# Editing an antibody Fv against ribosomal protein uS17

The target is small ribosomal subunit protein uS17 from Atribacterota: MADRKRFTGEIISNKMDKTVLVRVTRISEHPFYKKKMKKSKKYKAHDEAGICEIGDRVIIEETKPLSKTVRWRVVDVTLKAKVKGGEDIDSTENNA

The starting antibody Fv is: VH: EVQLVQSGAEVKKPGESLKISCKGSGYTFTSYSMHWVRQAPGQRLEWMGSISTKYGSPAYNQKFKDRFVFSLDTSVSTAYLQISSLKAEDTAVYYCARNRYGSLDYWGQGTTVTVSS VL: DIQMTQSPSSVSASVGDRVTITCSASQGVKNALNWYQQKPGKAPKLLIYHADDLESGVPSRFSGSGSGTDFTLTISSLQPEDFATYYCQYTWDYLSTFGGGTKLEIK

The two are predicted to dock like this:
């Protein structure tokens, strides 16, 4: 079997039916300035078991498209959030 | 009660193959990935890789990509480790372990493999 | 690749002593670090998960602390049955790594 791409990221929304939004953060180096830059991307991933909670750290794996925008699946949870059933954290953080 | 029961000890010659089984019971087998861990005599634990029991999708430590194959038979809640072209350096205890949210909370008893001329 | 440095490699201590074992990661892993105990001839046993959560059935003299890169396992009052080798394990990305182990000997 050809290797499927895998990313590790954080669940930032689970409001959709069996679909979670995963934020994957990576560090890249600007090819001209040689400066480290932090970049994040959001991926829609299928959560077949429906067990992912906001703040969980998960492994997502590339899969054949399940819809126009869902091309990833959750294959494992590597760290459970300390706060269960938390608010959607995809939005801009608002204190108070 | 969660249990992982592995197949018995193996004594093999170089060049032979073997297949270790790991049968899970007391839980929903497809809800937790299965990990494989090797320990050569007197050595540290060495993570070999994992397999998604839901999708049958393995991931290998690069050291173990060549001769080591993870597989499943979910109808009998069993994970397998197949090692081909055995070498003396494959002499070790091989463990399966259930991964629950990033920790290996239940371990098989280990399968001792001895490869000698 | 995340490298784990576990220290000390061995320690000899008396019953009743406080023992600390450390594990350092080459990059931050938040709470994604576990501790295991392994006695000779036996499979490892999970002690602490997510850096500081005590596994069910593990005596309260065991505790974990730390976050990010530096982690500590503490045994507050060493007992004879604590003779074992201890391993840390990180699980930050889809690959996992064990520390080199700490052999604890009881005098």
């Amino acid at each position: 079997m050809a290797d499927r791409k895998r990313f590790t990221g954080e669940i930032i929304s689970n409001k959709m039916d069996k679909t979670v939004l995963v934020r994957v953060t990576r560090i890249s180096e600007h090819p001209f300035y040689k400066k480290k830059m932090k970049k994040s991307k959001k991926y829609k991933a299928h959560d077949e078991a429906g067990i992912c909670e906001i703040g969980d750290r998960v492994i997502i794996e590339e899969t054949k498209p399940l819809s126009k925008t869902v091309r990833w699946r959750v294959v494992d949870v590597t760290l459970k959030a300390k706060v269960k059933g938390g608010e959607d954290i995809d939005s801009t953080e608002n204190n108070a | 009660e969660v249990q992982l029961v592995q197949s018995g000890a193996e004594v093999k010659k170089p060049g032979e193959s073997l297949k270790i089984s790991c049968k899970g019971s007391g839980y929903t087998f497809t809800s937790y990935s299965m990990h494989w861990v090797r320990q050569a005599p007197g050595q540290r634990l060495e993570w070999m890789g994992s397999i998604s029991t839901k999708y049958g999708s393995p991931a290998y430590n690069q050291k173990f990509k060549d001769r080591f194959v993870f597989s499943l038979d979910t109808s009998v809640s069993t994970a397998y480790l197949q090692i081909s072209s055995l070498k003396a350096e494959d002499t070790a205890v091989y463990y399966c372990a259930r991964n629950r949210y990033g920790s290996l909370d239940y371990w098989g008893q280990g399968t001792t493999v001895t490869v000698s001329s | 690749d995340i490298q784990m440095t576990q220290s000390p490699s061995s320690v000899s201590a008396s019953v009743g002593d406080r023992v600390t074992i450390t594990c350092s990661a080459s990059q931050g892993v938040k709470n994604a670090l576990n501790w295991y105990q392994q006695k000779p001839g036996k499979a490892p046993k999970l002690l602490i998960y997510h850096a500081d959560d005590l596994e069910s059935g593990v005596p309260s003299r065991f505790s974990g602390s730390g976050s990010g890169t530096d982690f500590t396992l503490t045994i507050s009052s060493l007992q004879p049955e604590d003779f074992a080798t201890y391993y840390c394990q990180y699980t930050w990305d889809y690959l996992s790594t064990f520390g080199g182990g700490t052999k604890l000997e009881i005098k």

Residues are numbered sequentially along each chain, without an antibody numbering scheme. All structures and binding effects described here are inferred by computation, and none has been measured.

The site spans several target strands and the loop after L79. Hydrophobic I59, V77 and L79 lie among basic R6, R57, R73, K80 and K82 and acidic E61 and D76. Initially, the heavy chain hydrogen-bonds to target R6, E61, D76 and the V77 backbone, while the light chain covers target R57, I59 and L79 and forms salt bridges with K82.

## Heavy-chain N99R/Y101W

The CDR-H3 mutant N99R/Y101W underperforms the starting design in silico. Heavy-chain R99 replaces a hydrogen bond to target D76 with a salt bridge, and W101 lies against target V77 and K80 as the tyrosine did. These contacts do not explain the setback, though the added bulk may be awkward to accommodate. The starting design remains the current lead.

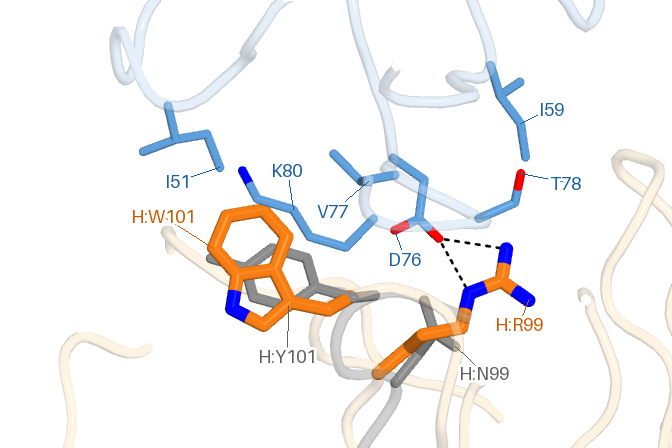
Heavy-chain N99R/Y101W, with old side chains in gray, new ones in orange, and target residues including D76, V77 and K80 in blue. Throughout, dashed lines are the polar contacts of just the one model drawn; the description keeps to bonds found in a majority of the models.

## Heavy-chain S57Q

S57Q, in CDR-H2, is expected to reduce affinity sharply. The serine hydrogen-bonds to target R6 and E61, and its backbone also engages R6. The mutant cannot be placed reliably on the target, perhaps because glutamine is too long for this compact polar network.

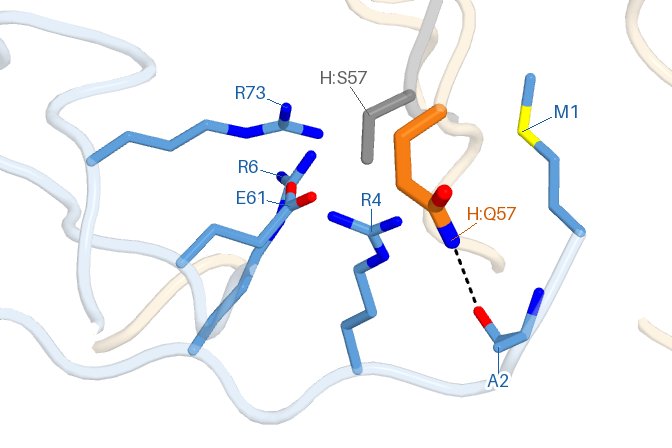
Heavy-chain S57Q near target R6, E61 and R73.

## Light-chain N31W

With N31W in CDR-L1, the mutant outperforms the current lead in silico. Asparagine rests against target L79 alone, whereas tryptophan extends over L79, A81 and K82 and hydrogen-bonds to the K80 backbone. This broader coverage appears to outweigh the loss of backbone hydrogen bonds from heavy-chain G102 to target V77 and from light-chain W92 to target R57. N31W is carried forward.

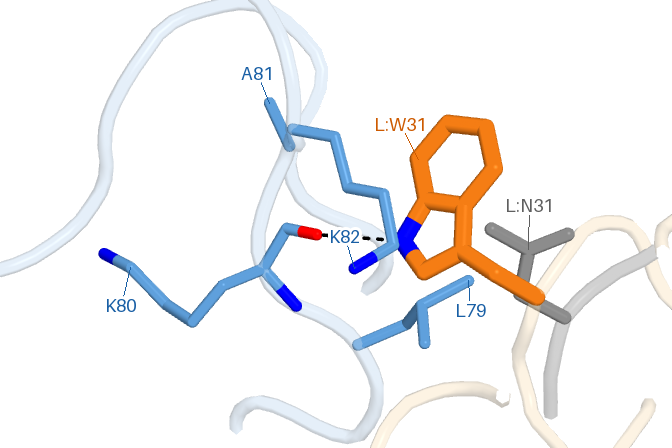
Light-chain N31W beside target L79, K80, A81 and K82.

## Heavy-chain G102Y/light-chain Y94W

Combining G102Y in CDR-H3 with Y94W in CDR-L3 is expected to reduce affinity greatly. In the current lead, the glycine grazes target V77 and T78, and the tyrosine sits against target R6 and I59. No dependable binding orientation emerges for the mutant. Crowding is plausible, but either enlargement could be responsible.

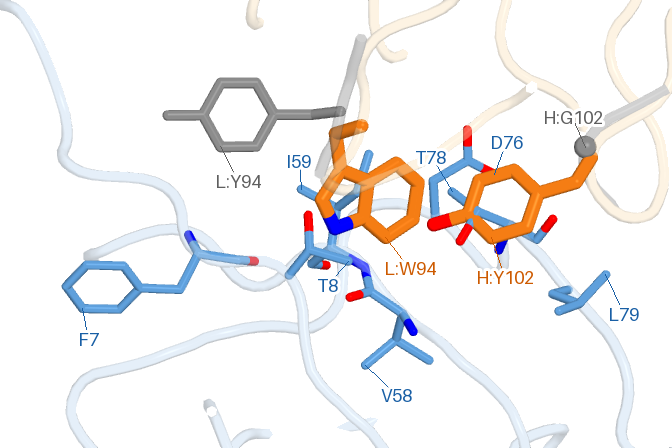
Heavy-chain G102Y/light-chain Y94W superimposed on the current lead's pose, near target T8, I59, D76 and T78.

## Light-chain D52Y/W92Q

D52Y/W92Q underperforms by a wide margin in silico. It removes both the CDR-L2 carboxylate that pairs with target K82 and the CDR-L3 ring that lies against target R57. Either loss could matter, and the modelled complex is too uncertain to show what the replacements do.

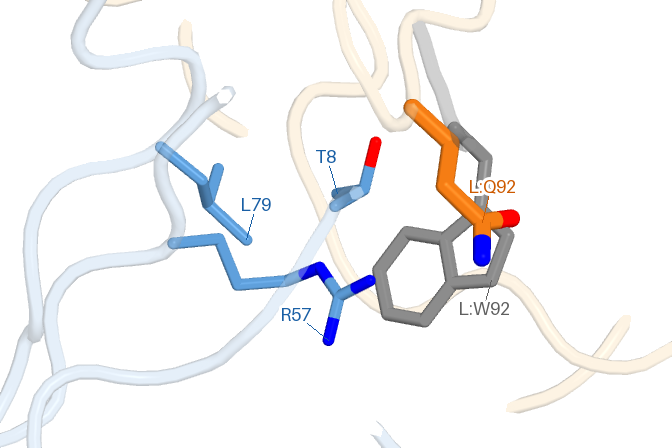
Light-chain W92Q overlaid on the current lead's pose, with target T8, R57 and L79.

## Heavy-chain S52D/P58R

The CDR-H2 pair S52D/P58R is expected to reduce affinity. Heavy-chain position 52 stays marginal: serine skims target R6 and V75, and aspartate only V75. Heavy-chain R58 gains a backbone hydrogen bond to target R6, which proline scarcely reached, and heavy-chain Y101 picks up contact with target I51.

However, heavy-chain S57 loses its hydrogen bonds to target R6, and heavy-chain S33 its bond to target D76. The new contacts seem a poor exchange for the established ones, and the edits are dropped.

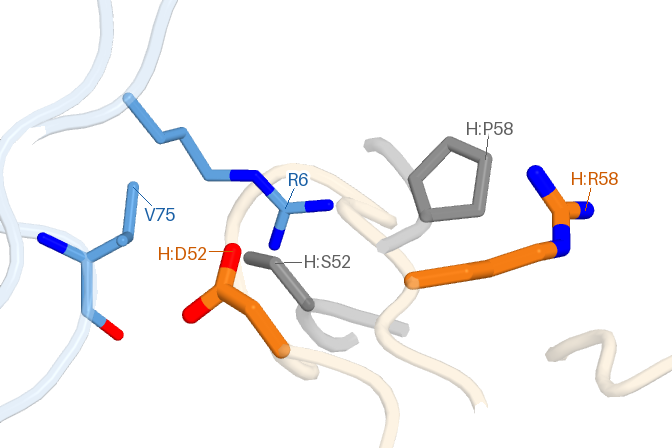
Heavy-chain S52D/P58R with target R6 and V75.

## Light-chain W31E/W92D

In silico, W31E/W92D underperforms the current lead. Light-chain E31 touches only target K82, giving up the tryptophan's reach across L79 to A81, and light-chain A32 also leaves target L79. Light-chain D92 keeps the contact with target R57 and adds a salt bridge, but neighboring D93 loses its own bridge to that arginine.

Hydrogen bonds form from heavy-chain G102 to target V77 and from light-chain D93 to target T8, yet apparently do not repay the lost packing. Both tryptophans stay.

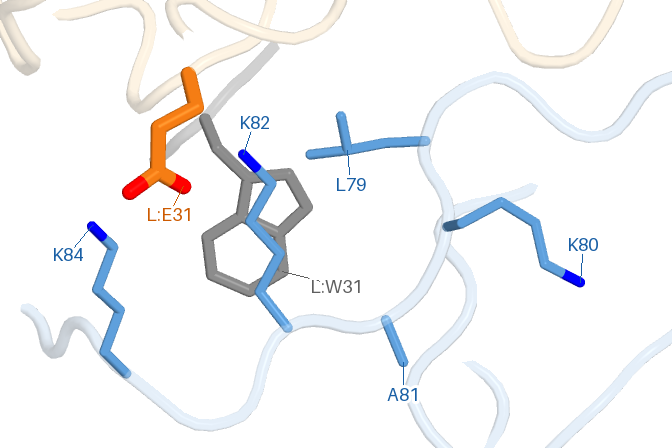
Light-chain W31E alongside target L79, K80, A81 and K82.

## Heavy-chain G102R

A large reduction in affinity is expected from G102R. Glycine sits at the edge of contact with target V77 and T78, and the arginine mutant has no trustworthy placement. Sparse contact need not mean spare room: CDR-H3 may depend on glycine's small size or backbone freedom.

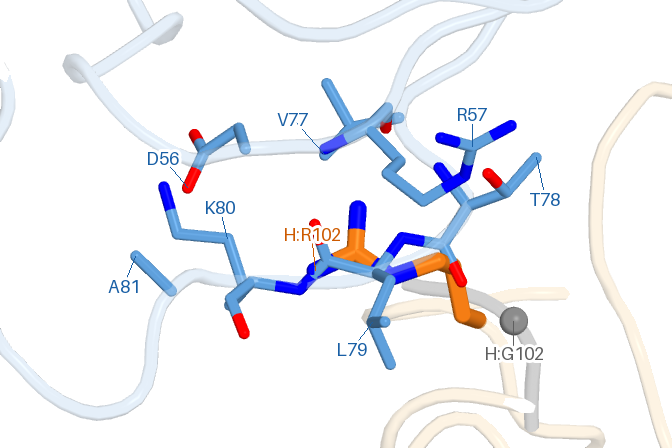
Heavy-chain G102R superimposed on the current lead's pose, among target R57, V77, T78 and L79.

## Heavy-chain Y101F

Y101F performs on a par with the current lead in silico. Phenylalanine preserves the packing against target V77 and K80, suggesting that the tyrosine hydroxyl contributes little. Light-chain D93 gains a hydrogen bond to target T8 without evident net benefit. The current lead still carries only light-chain N31W.

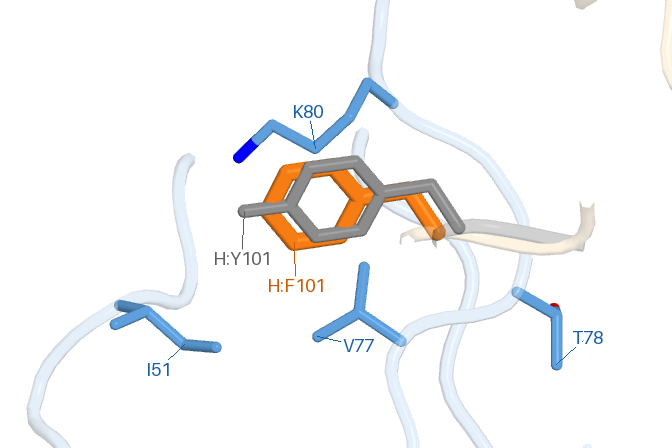
Heavy-chain Y101F near target I51, V77, T78 and K80.

## Heavy-chain G102K

The G102K mutant underperforms severely in silico. Replacing the glycine beside target V77 and T78 again leaves the binding geometry unresolved. Lysine resembles arginine in being long and positive, so crowding, altered loop shape or repulsion from nearby basic target residues could contribute.

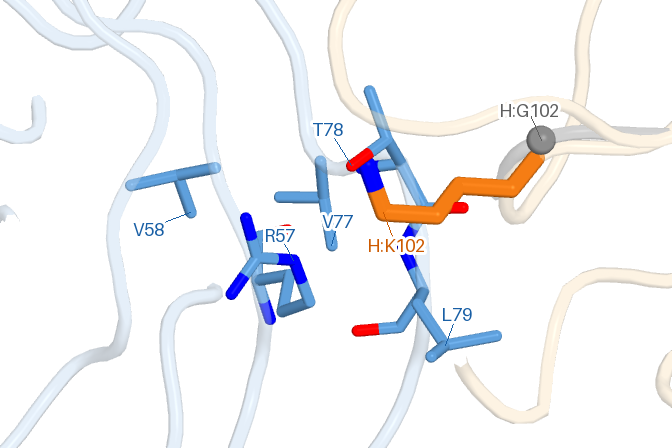
Heavy-chain G102K overlaid on the current lead's pose, with target R57, V77, T78 and L79.

## Heavy-chain S52D/light-chain D53N

Together, S52D and D53N are expected to reduce affinity substantially. The heavy-chain edit puts a charge where serine only brushes target R6 and V75, while the light-chain edit neutralizes a CDR-L2 salt-bridge partner of target K82. With no reliable model of the complex, the contacts cannot apportion the loss.

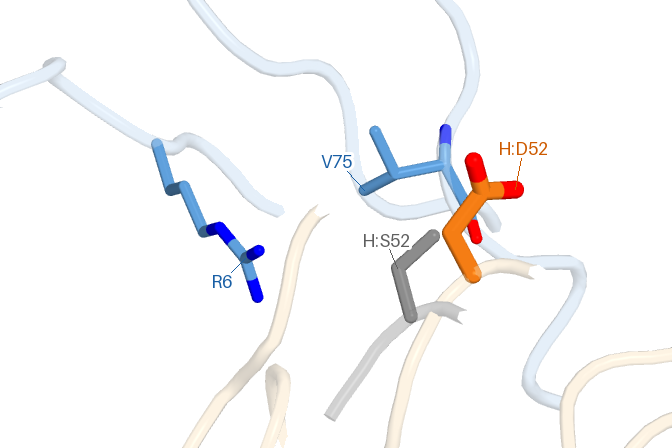
Heavy-chain S52D beside target R6 and V75.

## Light-chain D53Y/Y94L

D53Y/Y94L is expected to enhance affinity. Light-chain Y53 trades the salt bridge with target K82 for packing against that lysine, so a negative charge here appears dispensable. In CDR-L3, L94 keeps the tyrosine's contacts with target R6 and I59 and adds T8, to which light-chain D93 now hydrogen-bonds.

Leucine may fit this strand surface better, although neither edit is tested alone. Both join N31W in the current lead.

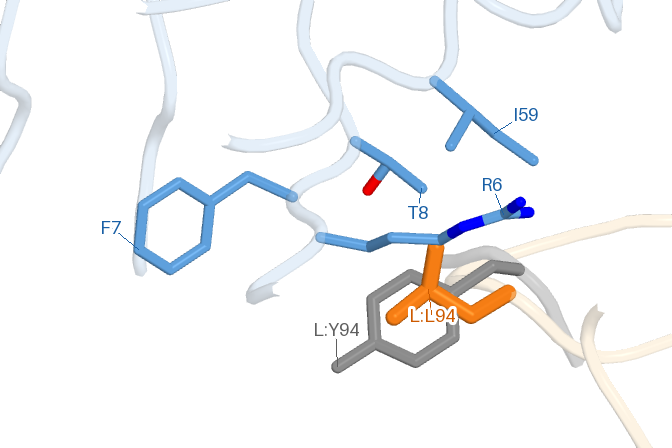
Light-chain Y94L with target R6, F7, T8 and I59.

## Heavy-chain N99T/Y101F

The N99T/Y101F mutant outperforms the current lead in silico. Heavy-chain T99 gives up the hydrogen bond to target D76 and hardly contacts it, while F101 maintains the packing against target V77 and K80.

Because Y101F alone is neutral in an earlier background, the gain may come from threonine or from the combination. The contacts themselves do not explain it. Both edits are carried forward.

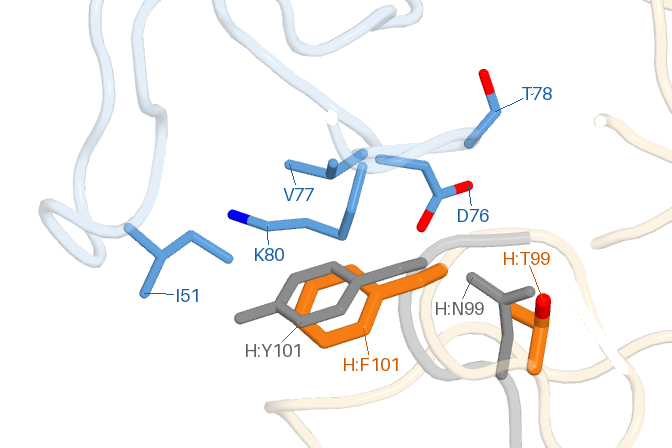
Heavy-chain N99T/Y101F near target D76, V77 and K80.

## Heavy-chain F101L/light-chain D93Q

Pairing F101L with D93Q gives a mutant that underperforms heavily in silico. The heavy chain loses its aromatic ring against target V77 and K80. The light chain loses an aspartate that hydrogen-bonds to target T8 and pairs with R57. Either could be an important anchor, but the mutant's placement is too doubtful to tell.

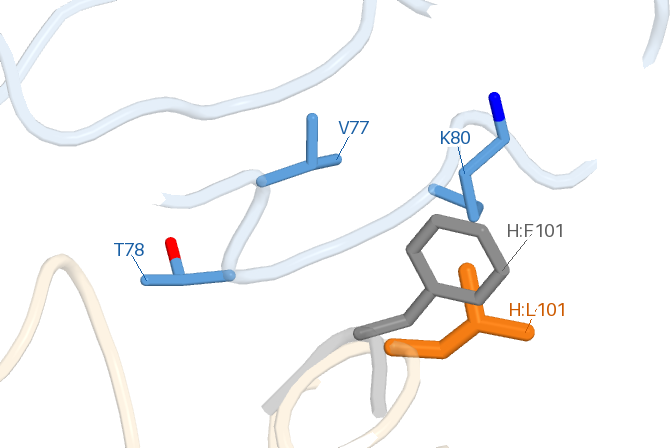
Heavy-chain F101L superimposed on the current lead's pose, beside target V77, T78 and K80.

## Heavy-chain Y55Q/light-chain D52E

Y55Q with D52E is expected to reduce affinity markedly. Heavy-chain Y55, in CDR-H2, rests against target R73. Glutamine contacts both R73 and E61 and hydrogen-bonds to target E61, T63, R73 and the E62 backbone. Light-chain E52 preserves the salt bridge with target K82.

The Fv shifts, however, breaking hydrogen bonds from heavy-chain S33 and S57 to target D76 and R6, respectively, and from light-chain D93 to target T8. The local gains seem to come at the expense of the wider interface, and neither edit is kept.

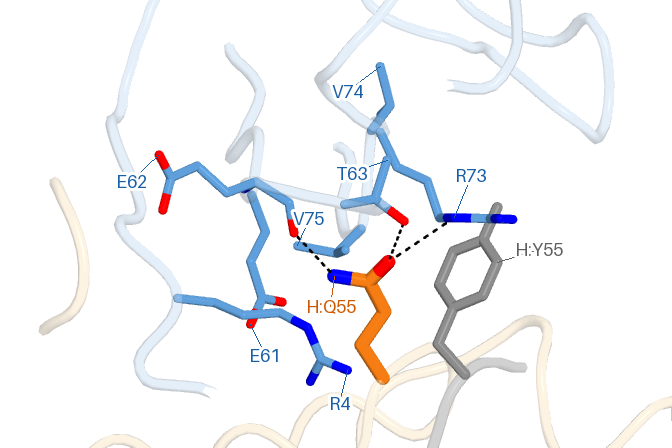
Heavy-chain Y55Q among target E61, E62, T63 and R73.

## Heavy-chain N99T/Y101F with light-chain N31W/D53Y/Y94L

The best design overall combines these edits: VH: EVQLVQSGAEVKKPGESLKISCKGSGYTFTSYSMHWVRQAPGQRLEWMGSISTKYGSPAYNQKFKDRFVFSLDTSVSTAYLQISSLKAEDTAVYYCARTRFGSLDYWGQGTTVTVSS VL: DIQMTQSPSSVSASVGDRVTITCSASQGVKWALNWYQQKPGKAPKLLIYHADYLESGVPSRFSGSGSGTDFTLTISSLQPEDFATYYCQYTWDLLSTFGGGTKLEIK

It far outperforms the starting design in silico, and its interface is predicted with moderate confidence.

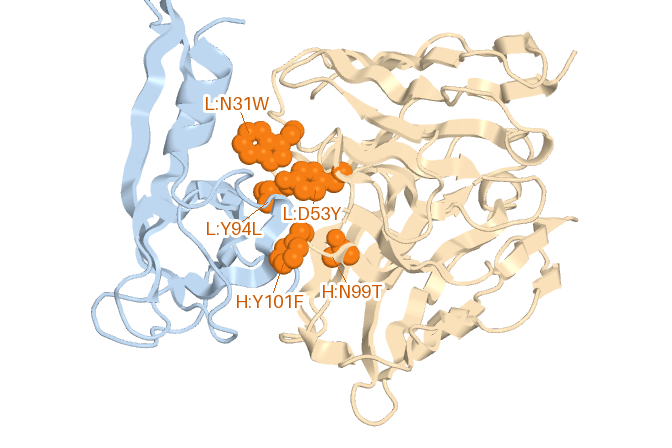
The whole final complex, with the target in pale blue, the binder in pale orange and side chains that differ from the start as orange spheres.

## What uS17 wants from a binder

The predictions favor broad packing over target L79 to K82, especially by tryptophan at light-chain 31, the only edit that brings a gain in isolation. Light-chain K30, A32 and H50 surround target L79, and light-chain D52 supplies an acid for target K82. Tyrosine at light-chain 53 is favored jointly with leucine at 94, which covers target R6, T8 and I59. Target R57 is met by aromatic W92 and acidic D93 of the light chain.

On the heavy chain, the predictions favor phenylalanine or tyrosine at 101 against target V77 and K80, with threonine at 99 alongside the phenylalanine. Small polar S33 and S57 hold target D76, R6 and E61, and heavy-chain Y55 lies against target R73.

The models argue against large residues at heavy-chain 102 and glutamine at heavy-chain 57. Paired edits also cast suspicion on aspartate at heavy-chain 52 and on polar replacements for the light-chain interface tryptophans. Although the site is rich in charge, a new salt bridge or hydrogen bond is no assurance of better predicted affinity, particularly when existing contacts are lost along the way.